# Design review: a minibinder against a DUF302 domain protein

The target is a DUF302 domain-containing protein from Polyangiaceae, and the binder is a 94-residue minibinder. Every structure and every binding outcome below is a computer prediction; nothing here has been measured in a laboratory.

Target sequence: MKEHNRLRIERLTARYARRIEETRPTAEAEFLREFDALRERVLRPQMEEFAGELRKAGHAPRLVFDEGHGRPSIELALGLREATATRNVVGFCVIRWTGYPLQVLAYLEVNPTPFDLDRFARPADVSPERVEQLLVEAIEQILVCNAP

Starting design: SDDDEGLSEEEKKEKRQKEMEEIEKEFKEILEKIKKEFYPFMGKFWDESNEIVAKTGSEELKDILEKIYDELFKDFRHFKVGFELELKDELELV

Predicted structure:
Amino acid sequence: MKEHNRLRIERLTARYARRIEETRPTAEAEFLREFDALRERVLRPQMEEFAGELRKAGHAPRLVFDEGHGRPSIELALGLREATATRNVVGFCVIRWTGYPLQVLAYLEVNPTPFDLDRFARPADVSPERVEQLLVEAIEQILVCNAP
Amino acid sequence: SDDDEGLSEEEKKEKRQKEMEEIEKEFKEILEKIKKEFYPFMGKFWDESNEIVAKTGSEELKDILEKIYDELFKDFRHFKVGFELELKDELELV
Repeated sequence: MKEHNRLRIERLTARYARRIEETRPTAEAEFLREFDALRERVLRPQMEEFAGELRKAGHAPRLVFDEGHGRPSIELALGLREATATRNVVGFCVIRWTGYPLQVLAYLEVNPTPFDLDRFARPADVSPERVEQLLVEAIEQILVCNAP
Repeated sequence: SDDDEGLSEEEKKEKRQKEMEEIEKEFKEILEKIKKEFYPFMGKFWDESNEIVAKTGSEELKDILEKIYDELFKDFRHFKVGFELELKDELELV
């Protein structure tokens, strides 16, 4: 066996073992419980606070929850006053891709352009300070992109 | 030569780095091409859906079309992240 092929097999075998550990059903269940806690303790309260400020300005924010297909999420959907029907959302979701560990994605959609704001290996990596910053940046982008 | 023979450890490291950069560039160009097709399609879908709903006045059709729109974007979000995860896997083998 050529040496470079031996090394390649060793790397592939190591990756296989790592994926088994990181994708065990118990690891995924723990991840999802942590995300639920993050969503209720940090994401929802902060999104509600920003929604309150946006309502004072005459806008129509809504919080949207999804549990479908083991890919839970929470979004702040923002209807801007005097704007045409457009899709403006900032959210956090669990990303599921077969054979890979779960992760958290923070995203922004300003129709027609979506943006990835940040990615987190664990829900515990999502600090309240980071969430506040991401929401401010997302709302700014929504307001700028929809400005006349 | 495209072999490692006669290369210093620094030259081997630089060669691997260039290979990784080329693979990353090629993958990202593919993803950008897909985005350039998908996002305009979704915008068109949105506009045409609103026109059909306005013409029919059907709230049921509106709900169905909005659900389809949301599910397509959700699936594309996962595809985009998954595509990048697959890229990372290929780079580990360089």

The starting design lays its second helix along the target, and this helix supplies nearly all the contacts. At one end, the binder's Tyr69 and Phe73 rest near the target's Arg87, Glu109 and Pro114. In the middle, Arg77, His78, Lys80 and Val81 cross the strands. Further along, Leu85, Glu86 and Asp89 meet the target's Trp97, Tyr100, Arg15 and Arg19, and Leu93 ends near Arg11 and Leu12. Much of the interface is charge pairing: binder acids face target arginines, while binder Lys74, Arg77 and Lys80 face target Asp66, Glu109 and Asp116. The first helix adds Tyr39, against Pro114.

Each candidate below is made from the working design, meaning the best one so far.

## 1. G82F

G82F in the binder, when compared with the working design, is predicted to produce much looser binding. Gly82 sits mid-helix, only just within reach of the target's Trp97. The model finds no reliable placement for Phe82. The likely reason is size: a bulky ring goes where there was no side chain at all. The starting design remains the working design.

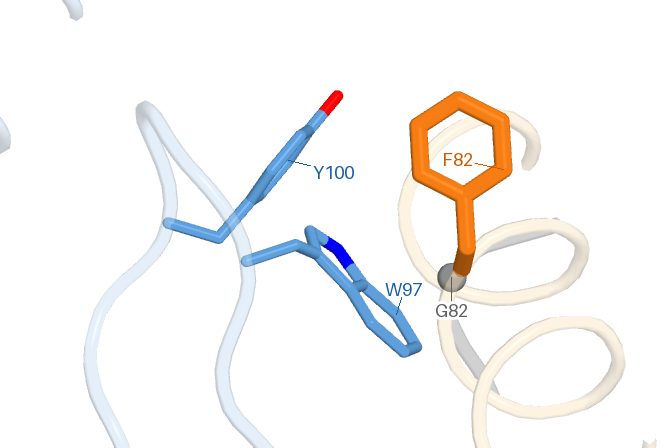
G82F beside the target's Trp97 and Tyr100, with the old side chain in gray, the new one in orange and the target's residues in blue. The close-ups each come from a single predicted structure, whose polar contacts are dashed; the text follows the consensus of the predictions, so the two can differ.

## 2. Y69F/L93F

For the Y69F/L93F candidate, predicted affinity for the target falls relative to the working design. Tyr69 packs against the target's Arg87; Phe69 holds no lasting contact. At the far end of the helix, Phe93 packs on target Arg11, Leu12 and Arg15, a wider footprint than Leu93 has on Leu12, and its backbone hydrogen bond moves from Arg11 to Arg8. Binder Phe73 leaves Pro114 for Arg87 and Pro112, and His78 loses its hydrogen bond to the backbone of Arg96. The two changes cannot be separated here. The working design stands.

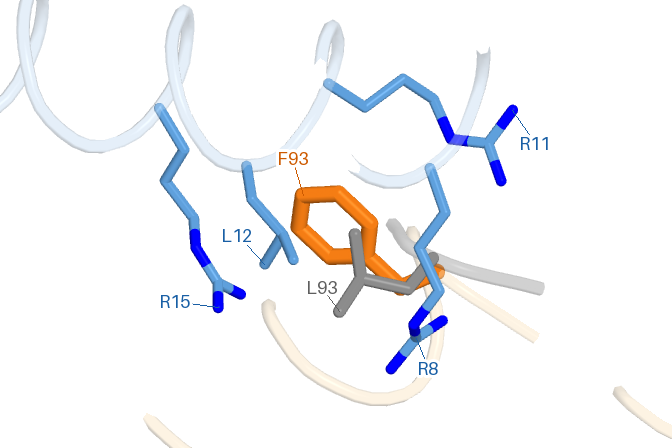
L93F beside the target's Arg8, Arg11, Leu12 and Arg15.

## 3. E86R

Now, when it comes to E86R, predicted binding to the target gets much worse. Glu86 hydrogen-bonds to the target's Trp97 and Tyr100 and packs on Tyr100. Arg86 keeps only a hydrogen bond to Tyr100. Reversing the charge probably hurts as well, since this end of the site is rich in target arginines. The working design is unchanged.

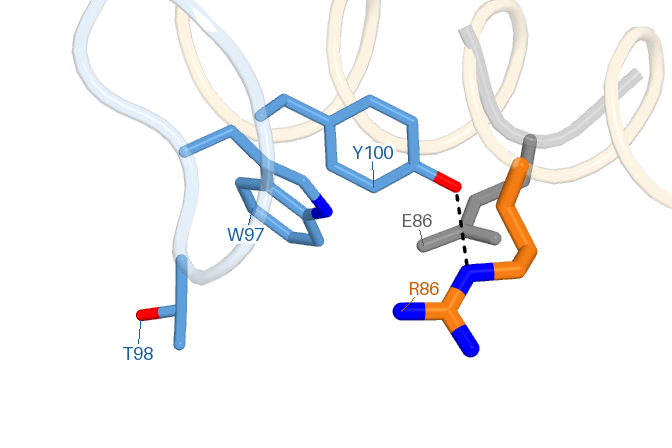
E86R beside the target's Trp97, Thr98 and Tyr100.

## 4. K80D/D89W

Following K80D/D89W, the target is predicted to be bound worse than by the working design. Lys80 forms a salt bridge with the target's Asp116, whereas Asp80 sets two negative charges close together. Asp89 pairs with target Arg15 and Arg19 and hydrogen-bonds to Tyr100. Trp89 packs broadly, on Arg15, Arg19, Tyr100 and Pro101, but cannot form those salt bridges. Lost charge pairing is the probable theme, though the share of each change is unknown. The working design stays in place.

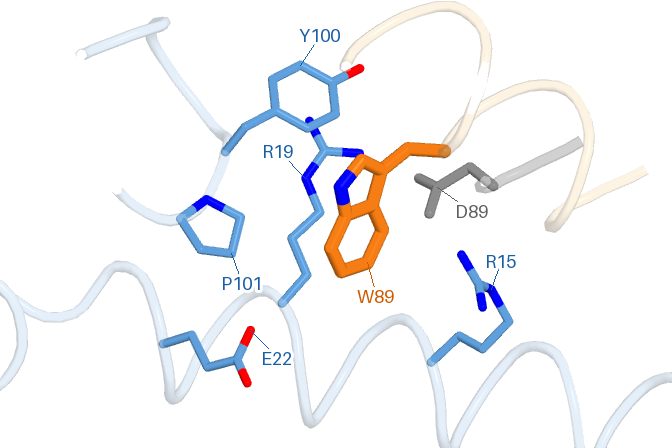
D89W beside the target's Arg15, Arg19, Glu22, Tyr100 and Pro101.

## 5. R77P/E86A

R77P/E86A is likely a serious setback for binding, by the model's reckoning. Arg77 packs on the target's Leu105 and Tyr107 and forms a salt bridge with Glu109, while Glu86 serves Trp97 and Tyr100. Neither Pro77 nor Ala86 is placed with any confidence. Proline inside a helix tends to disrupt it, which may be the larger problem, but the pair does not prove that. The candidate is not carried forward.

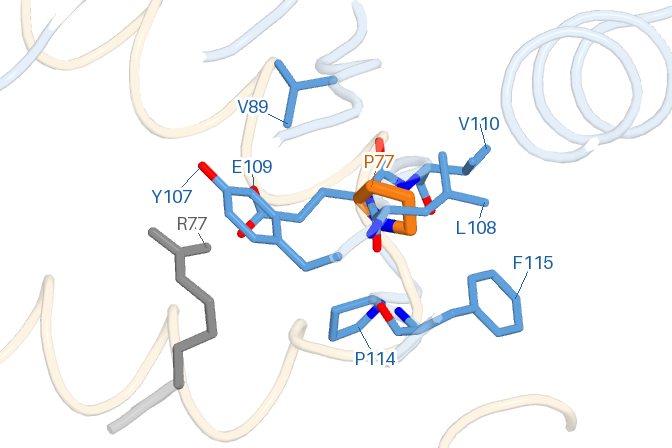
R77P laid onto the earlier design's pose, beside the target's Val89, Tyr107, Leu108, Glu109, Val110, Pro114 and Phe115.

## 6. K80F/G82P

My guess, following the model, is that K80F/G82P greatly weakens binding. Lys80 pairs with the target's Asp116, and Gly82 lies near Trp97. The model settles on no position for either Phe80 or Pro82. Phenylalanine has no charge to offer Asp116, and proline is a poor fit within a helix; either could contribute, and the candidate cannot say which matters more. The working design is kept.

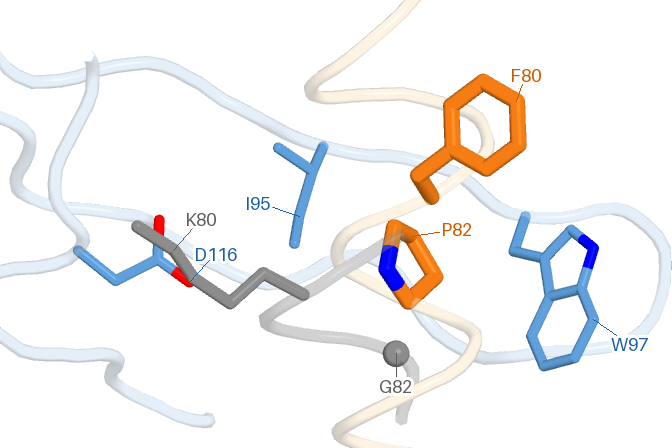
G82P and K80F beside the target's Ile95, Trp97 and Asp116.

## 7. G82Y

G82Y in the binder, when compared with the working design, is predicted to produce looser binding. This time the new ring is placed: Tyr82 packs on the target's Trp97 and Tyr100, where Gly82 has almost nothing. Yet His78 loses its hydrogen bond to the backbone of Arg96, and Glu86 loses its bond to Trp97. The bulk added at position 82 probably disturbs its neighbors more than the new packing repays. The working design holds.

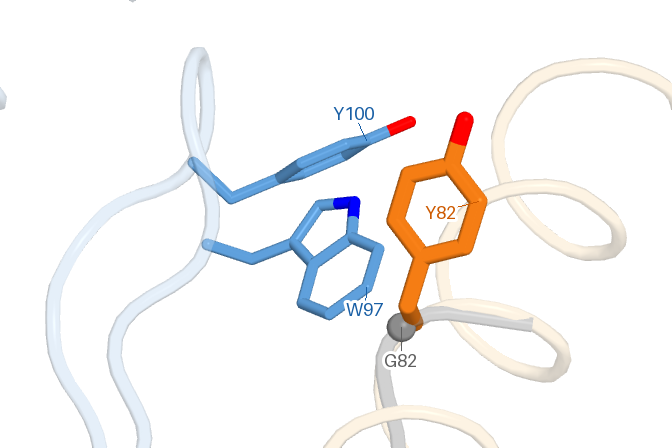
G82Y beside the target's Trp97 and Tyr100.

## 8. E86W

For the E86W candidate, predicted affinity for the target stays about level with the working design. Trp86 gives up Glu86's hydrogen bonds to the target's Trp97 and Tyr100 but packs on both residues. Aromatic contact with two aromatic neighbors plausibly makes up for the lost polar bonds. With no clear gain, the change is not adopted.

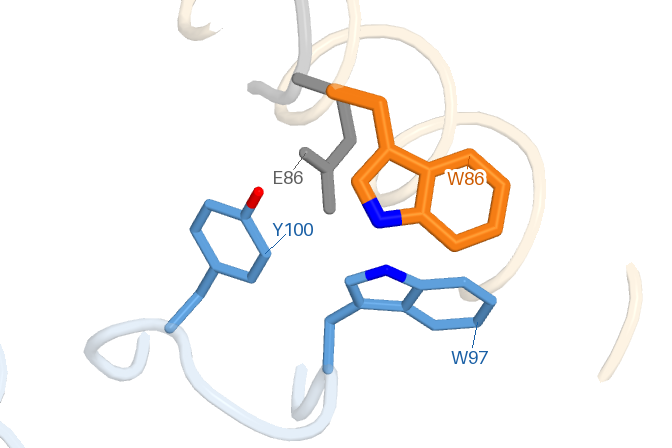
E86W beside the target's Trp97 and Tyr100.

## 9. H78N

Now, when it comes to H78N, predicted binding to the target gets better. His78 packs on the target's Arg71 and Ile95, and its side chain hydrogen-bonds to the backbone of Arg96. Asn78 does all of this too, so the contacts do not explain the gain. H78N is carried forward and becomes part of the working design.

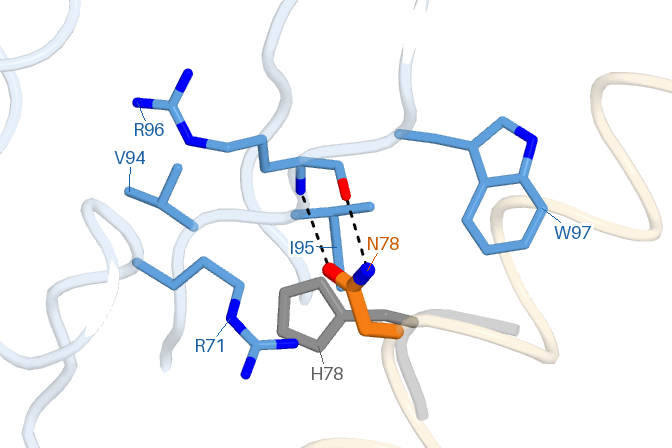
H78N beside the target's Arg71, Val94, Ile95, Arg96 and Trp97.

## 10. E86F/D89E

Following E86F/D89E, the target is predicted to be bound far worse than by the working design. Phe86 hardly meets the target's Tyr100, whereas Glu86 bonds to both Trp97 and Tyr100. Glu89 keeps its backbone hydrogen bond to Arg15 and its packing on Tyr100, but loses the salt bridges with Arg15 and Arg19 that Asp89 makes. Glutamate has the same charge as aspartate, so its extra length may be what fits badly. The two effects remain entangled, and the working design stays.

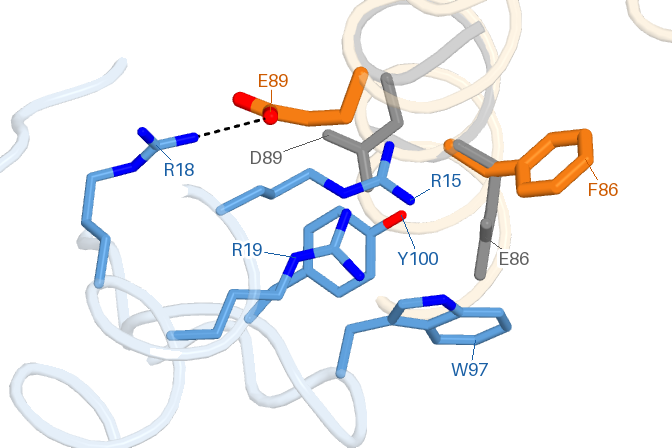
D89E and E86F beside the target's Arg15, Arg18, Arg19, Trp97 and Tyr100.

## 11. Y69F

Y69F is likely a setback for binding. Now tried alone, Phe69 again lacks a lasting contact, where Tyr69 packs on the target's Arg87. Phe73 again drifts from Pro114 to Arg87 and Pro112, and binder Trp46 loses its hydrogen bond to the backbone of Ala85. The only chemical difference is tyrosine's hydroxyl, so its polarity probably helps hold the ring in place here. The working design is unchanged.

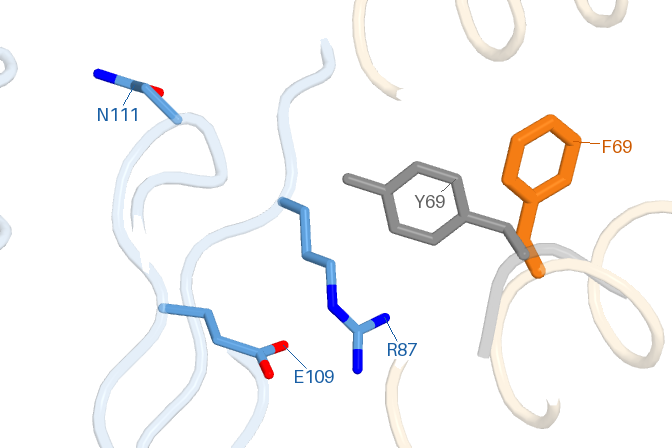
Y69F beside the target's Arg87, Glu109 and Asn111.

## 12. D2E

My guess, again from the model, is that D2E leaves binding about unchanged. Asp2, in the binder's leading loop, lies only loosely near the target's Lys2 and His4. Glu2 packs on Lys2 and forms a salt bridge with it. One extra charge pair near the ends of both chains may simply add little. The change is not adopted.

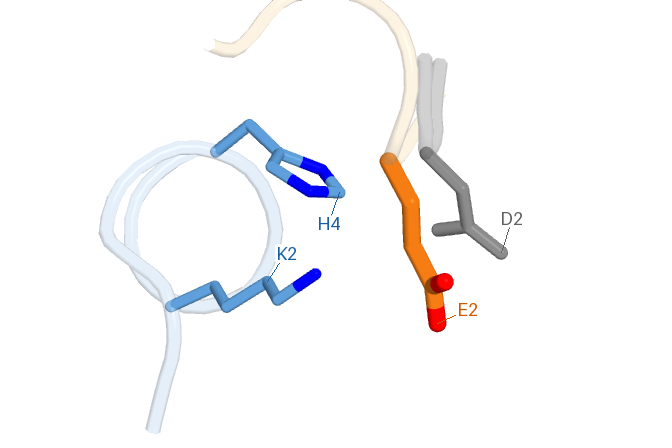
D2E beside the target's Lys2 and His4.

## 13. R77S

R77S in the binder, when compared with the working design, is predicted to produce looser binding. Arg77 packs along the target's Leu105 and Tyr107; Ser77 only grazes Ile95 and Leu105. Serine is probably too short to cover this surface, and it has no charge to offer nearby Glu109. New packing by binder Trp46 on Thr86 and Phe73 on Tyr107 does not make up the difference. The working design stands.

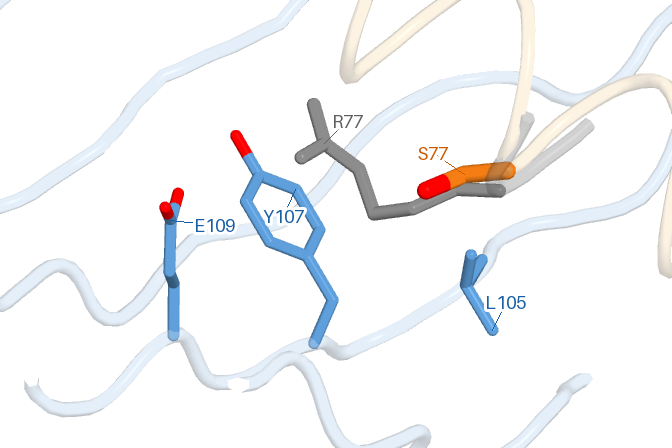
R77S beside the target's Leu105, Tyr107 and Glu109.

## 14. Y69V

For the Y69V candidate, predicted affinity for the target falls relative to the working design. Val69 finds no stable partner, and Tyr69's packing on the target's Arg87 is lost. Phe73 once more trades Pro114 for Arg87 and Pro112. Valine is smaller than tyrosine and has no ring, so it probably leaves this spot underfilled. The working design remains.

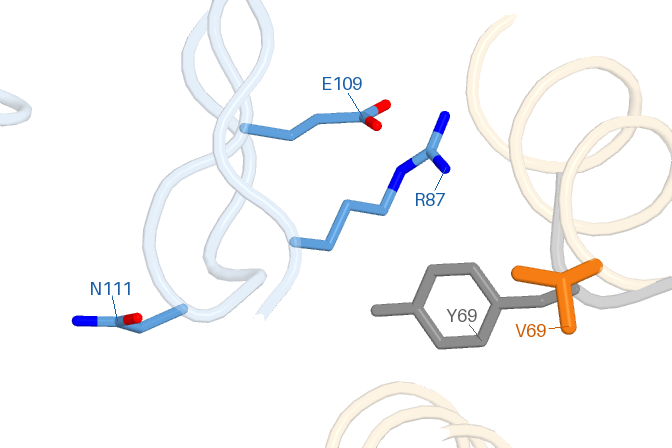
Y69V beside the target's Arg87, Glu109 and Asn111.

## 15. Y69F/F73M

Now, when it comes to Y69F/F73M, predicted binding to the target gets better. Phe69 here packs on the target's Arg87 and Pro112, and Met73 keeps Phe73's contacts with Glu109 and Pro114. Binder Asn50 also gains a hydrogen bond to the backbone of Ala85. With the slimmer methionine at 73, Phe69 perhaps has room that Phe73 otherwise takes. F73M has not been tried alone, so the gain belongs to the pair. Both changes are carried forward, joining H78N in the working design.

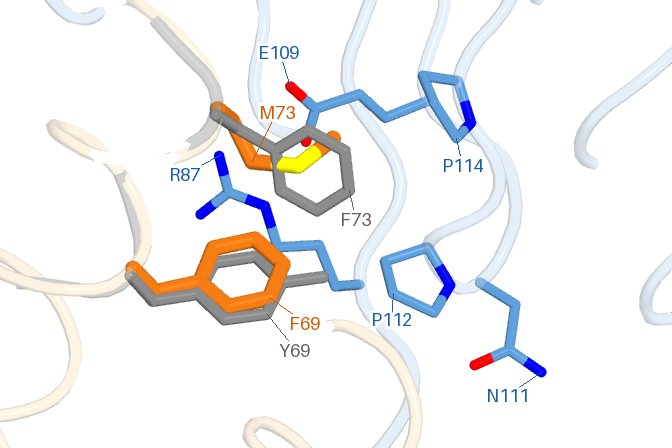
F73M and Y69F beside the target's Arg87, Glu109, Asn111, Pro112 and Pro114.

## 16. F79Y

Following F79Y, the target is predicted to be bound about as well as by the working design. Phe79 packs on the target's Trp97, and so does Tyr79. The added hydroxyl makes no listed contact, which fits the flat result. The change is not adopted.

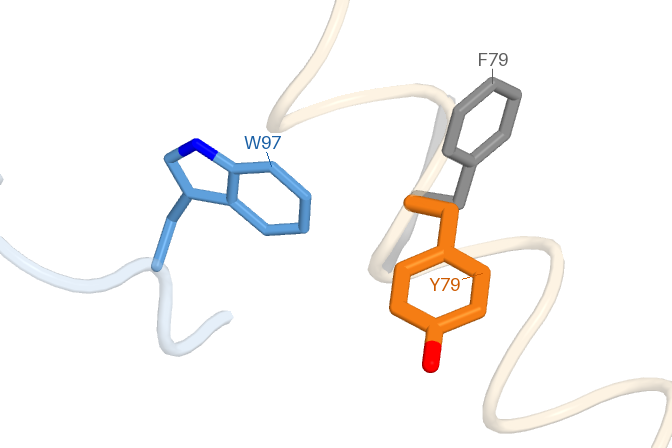
F79Y beside the target's Trp97.

## 17. R77K/N78D

R77K/N78D is likely close to a wash for binding. Lys77 keeps everything Arg77 does: packing on the target's Leu105 and Tyr107 and the salt bridge with Glu109. Asp78 gains a salt bridge with Arg71 and retains the hydrogen bond to the backbone of Arg96, but its packing moves from Ile95 to Arg96. Similar charge at 77 and a trade at 78 plausibly balance out. The working design is kept.

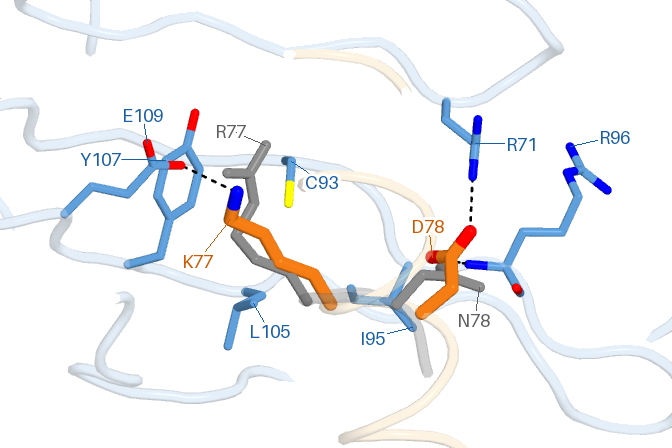
R77K and N78D beside the target's Arg71, Cys93, Ile95, Arg96, Leu105, Tyr107 and Glu109.

## 18. E86K

My guess, in line with the model, is that E86K greatly weakens binding. Glu86's hydrogen bonds to the target's Trp97 and Tyr100 vanish, and Lys86 scarcely reaches Tyr100. Binder Phe79 also loses its packing on Trp97. As with arginine, a positive charge probably suits this arginine-rich end poorly. The working design is unchanged.

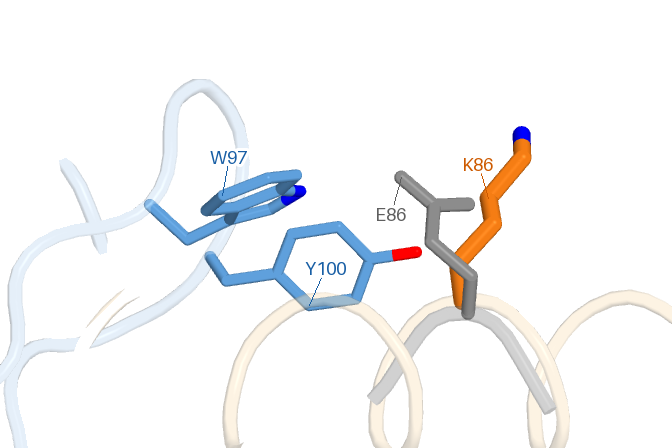
E86K beside the target's Trp97 and Tyr100.

## The final design

The best design overall is the Y69F/F73M candidate, which also carries H78N. It is predicted to bind far better than the starting design, and its modelled interface is confident.

Final design: SDDDEGLSEEEKKEKRQKEMEEIEKEFKEILEKIKKEFYPFMGKFWDESNEIVAKTGSEELKDILEKIFDELMKDFRNFKVGFELELKDELELV

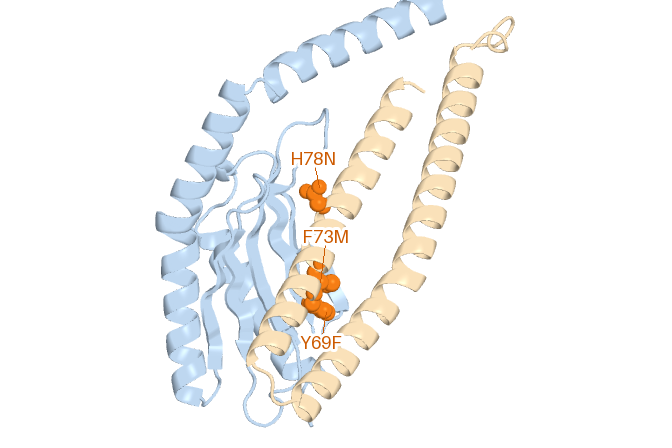
The whole final complex, with the target in pale blue, the binder in pale orange and the side chains that differ from the start as orange spheres.

## What this target wants from a binder

The predictions favor one long helix whose charges mirror the target's. Around the target's Arg15, Arg19, Trp97 and Tyr100, they favor an acid at 89 and either glutamate or tryptophan at 86. Lysine and arginine at 86 are both predicted to be strongly harmful. Alanine and phenylalanine there appear only in poor pairs, so their own effects are unresolved, as are those of tryptophan and glutamate at 89.

Position 77 favors a long, positively charged side chain that can lie over Leu105 and Tyr107 and reach Glu109. Lysine seems acceptable, though it was tried only alongside N78D; serine is too little. Lysine at 80 looks well matched to Asp116, but both replacements came with a second change.

Position 78 favors a small polar side chain that bonds to the backbone of Arg96. Asparagine is predicted to beat histidine, for reasons the contacts do not show.

Positions 69 and 73 are best chosen together. With phenylalanine at 73, tyrosine is favored at 69 over phenylalanine or valine; with methionine at 73, phenylalanine at 69 works well against Arg87 and Pro112.

Position 82 favors glycine: both aromatic rings tried alone there are predicted to hurt, and proline appears only in a poor pair. An aromatic ring at 79 suits Trp97, with or without a hydroxyl. Above all, the predictions advise against bulk at 82, positive charge at 86 and, more tentatively, proline within the binding helix.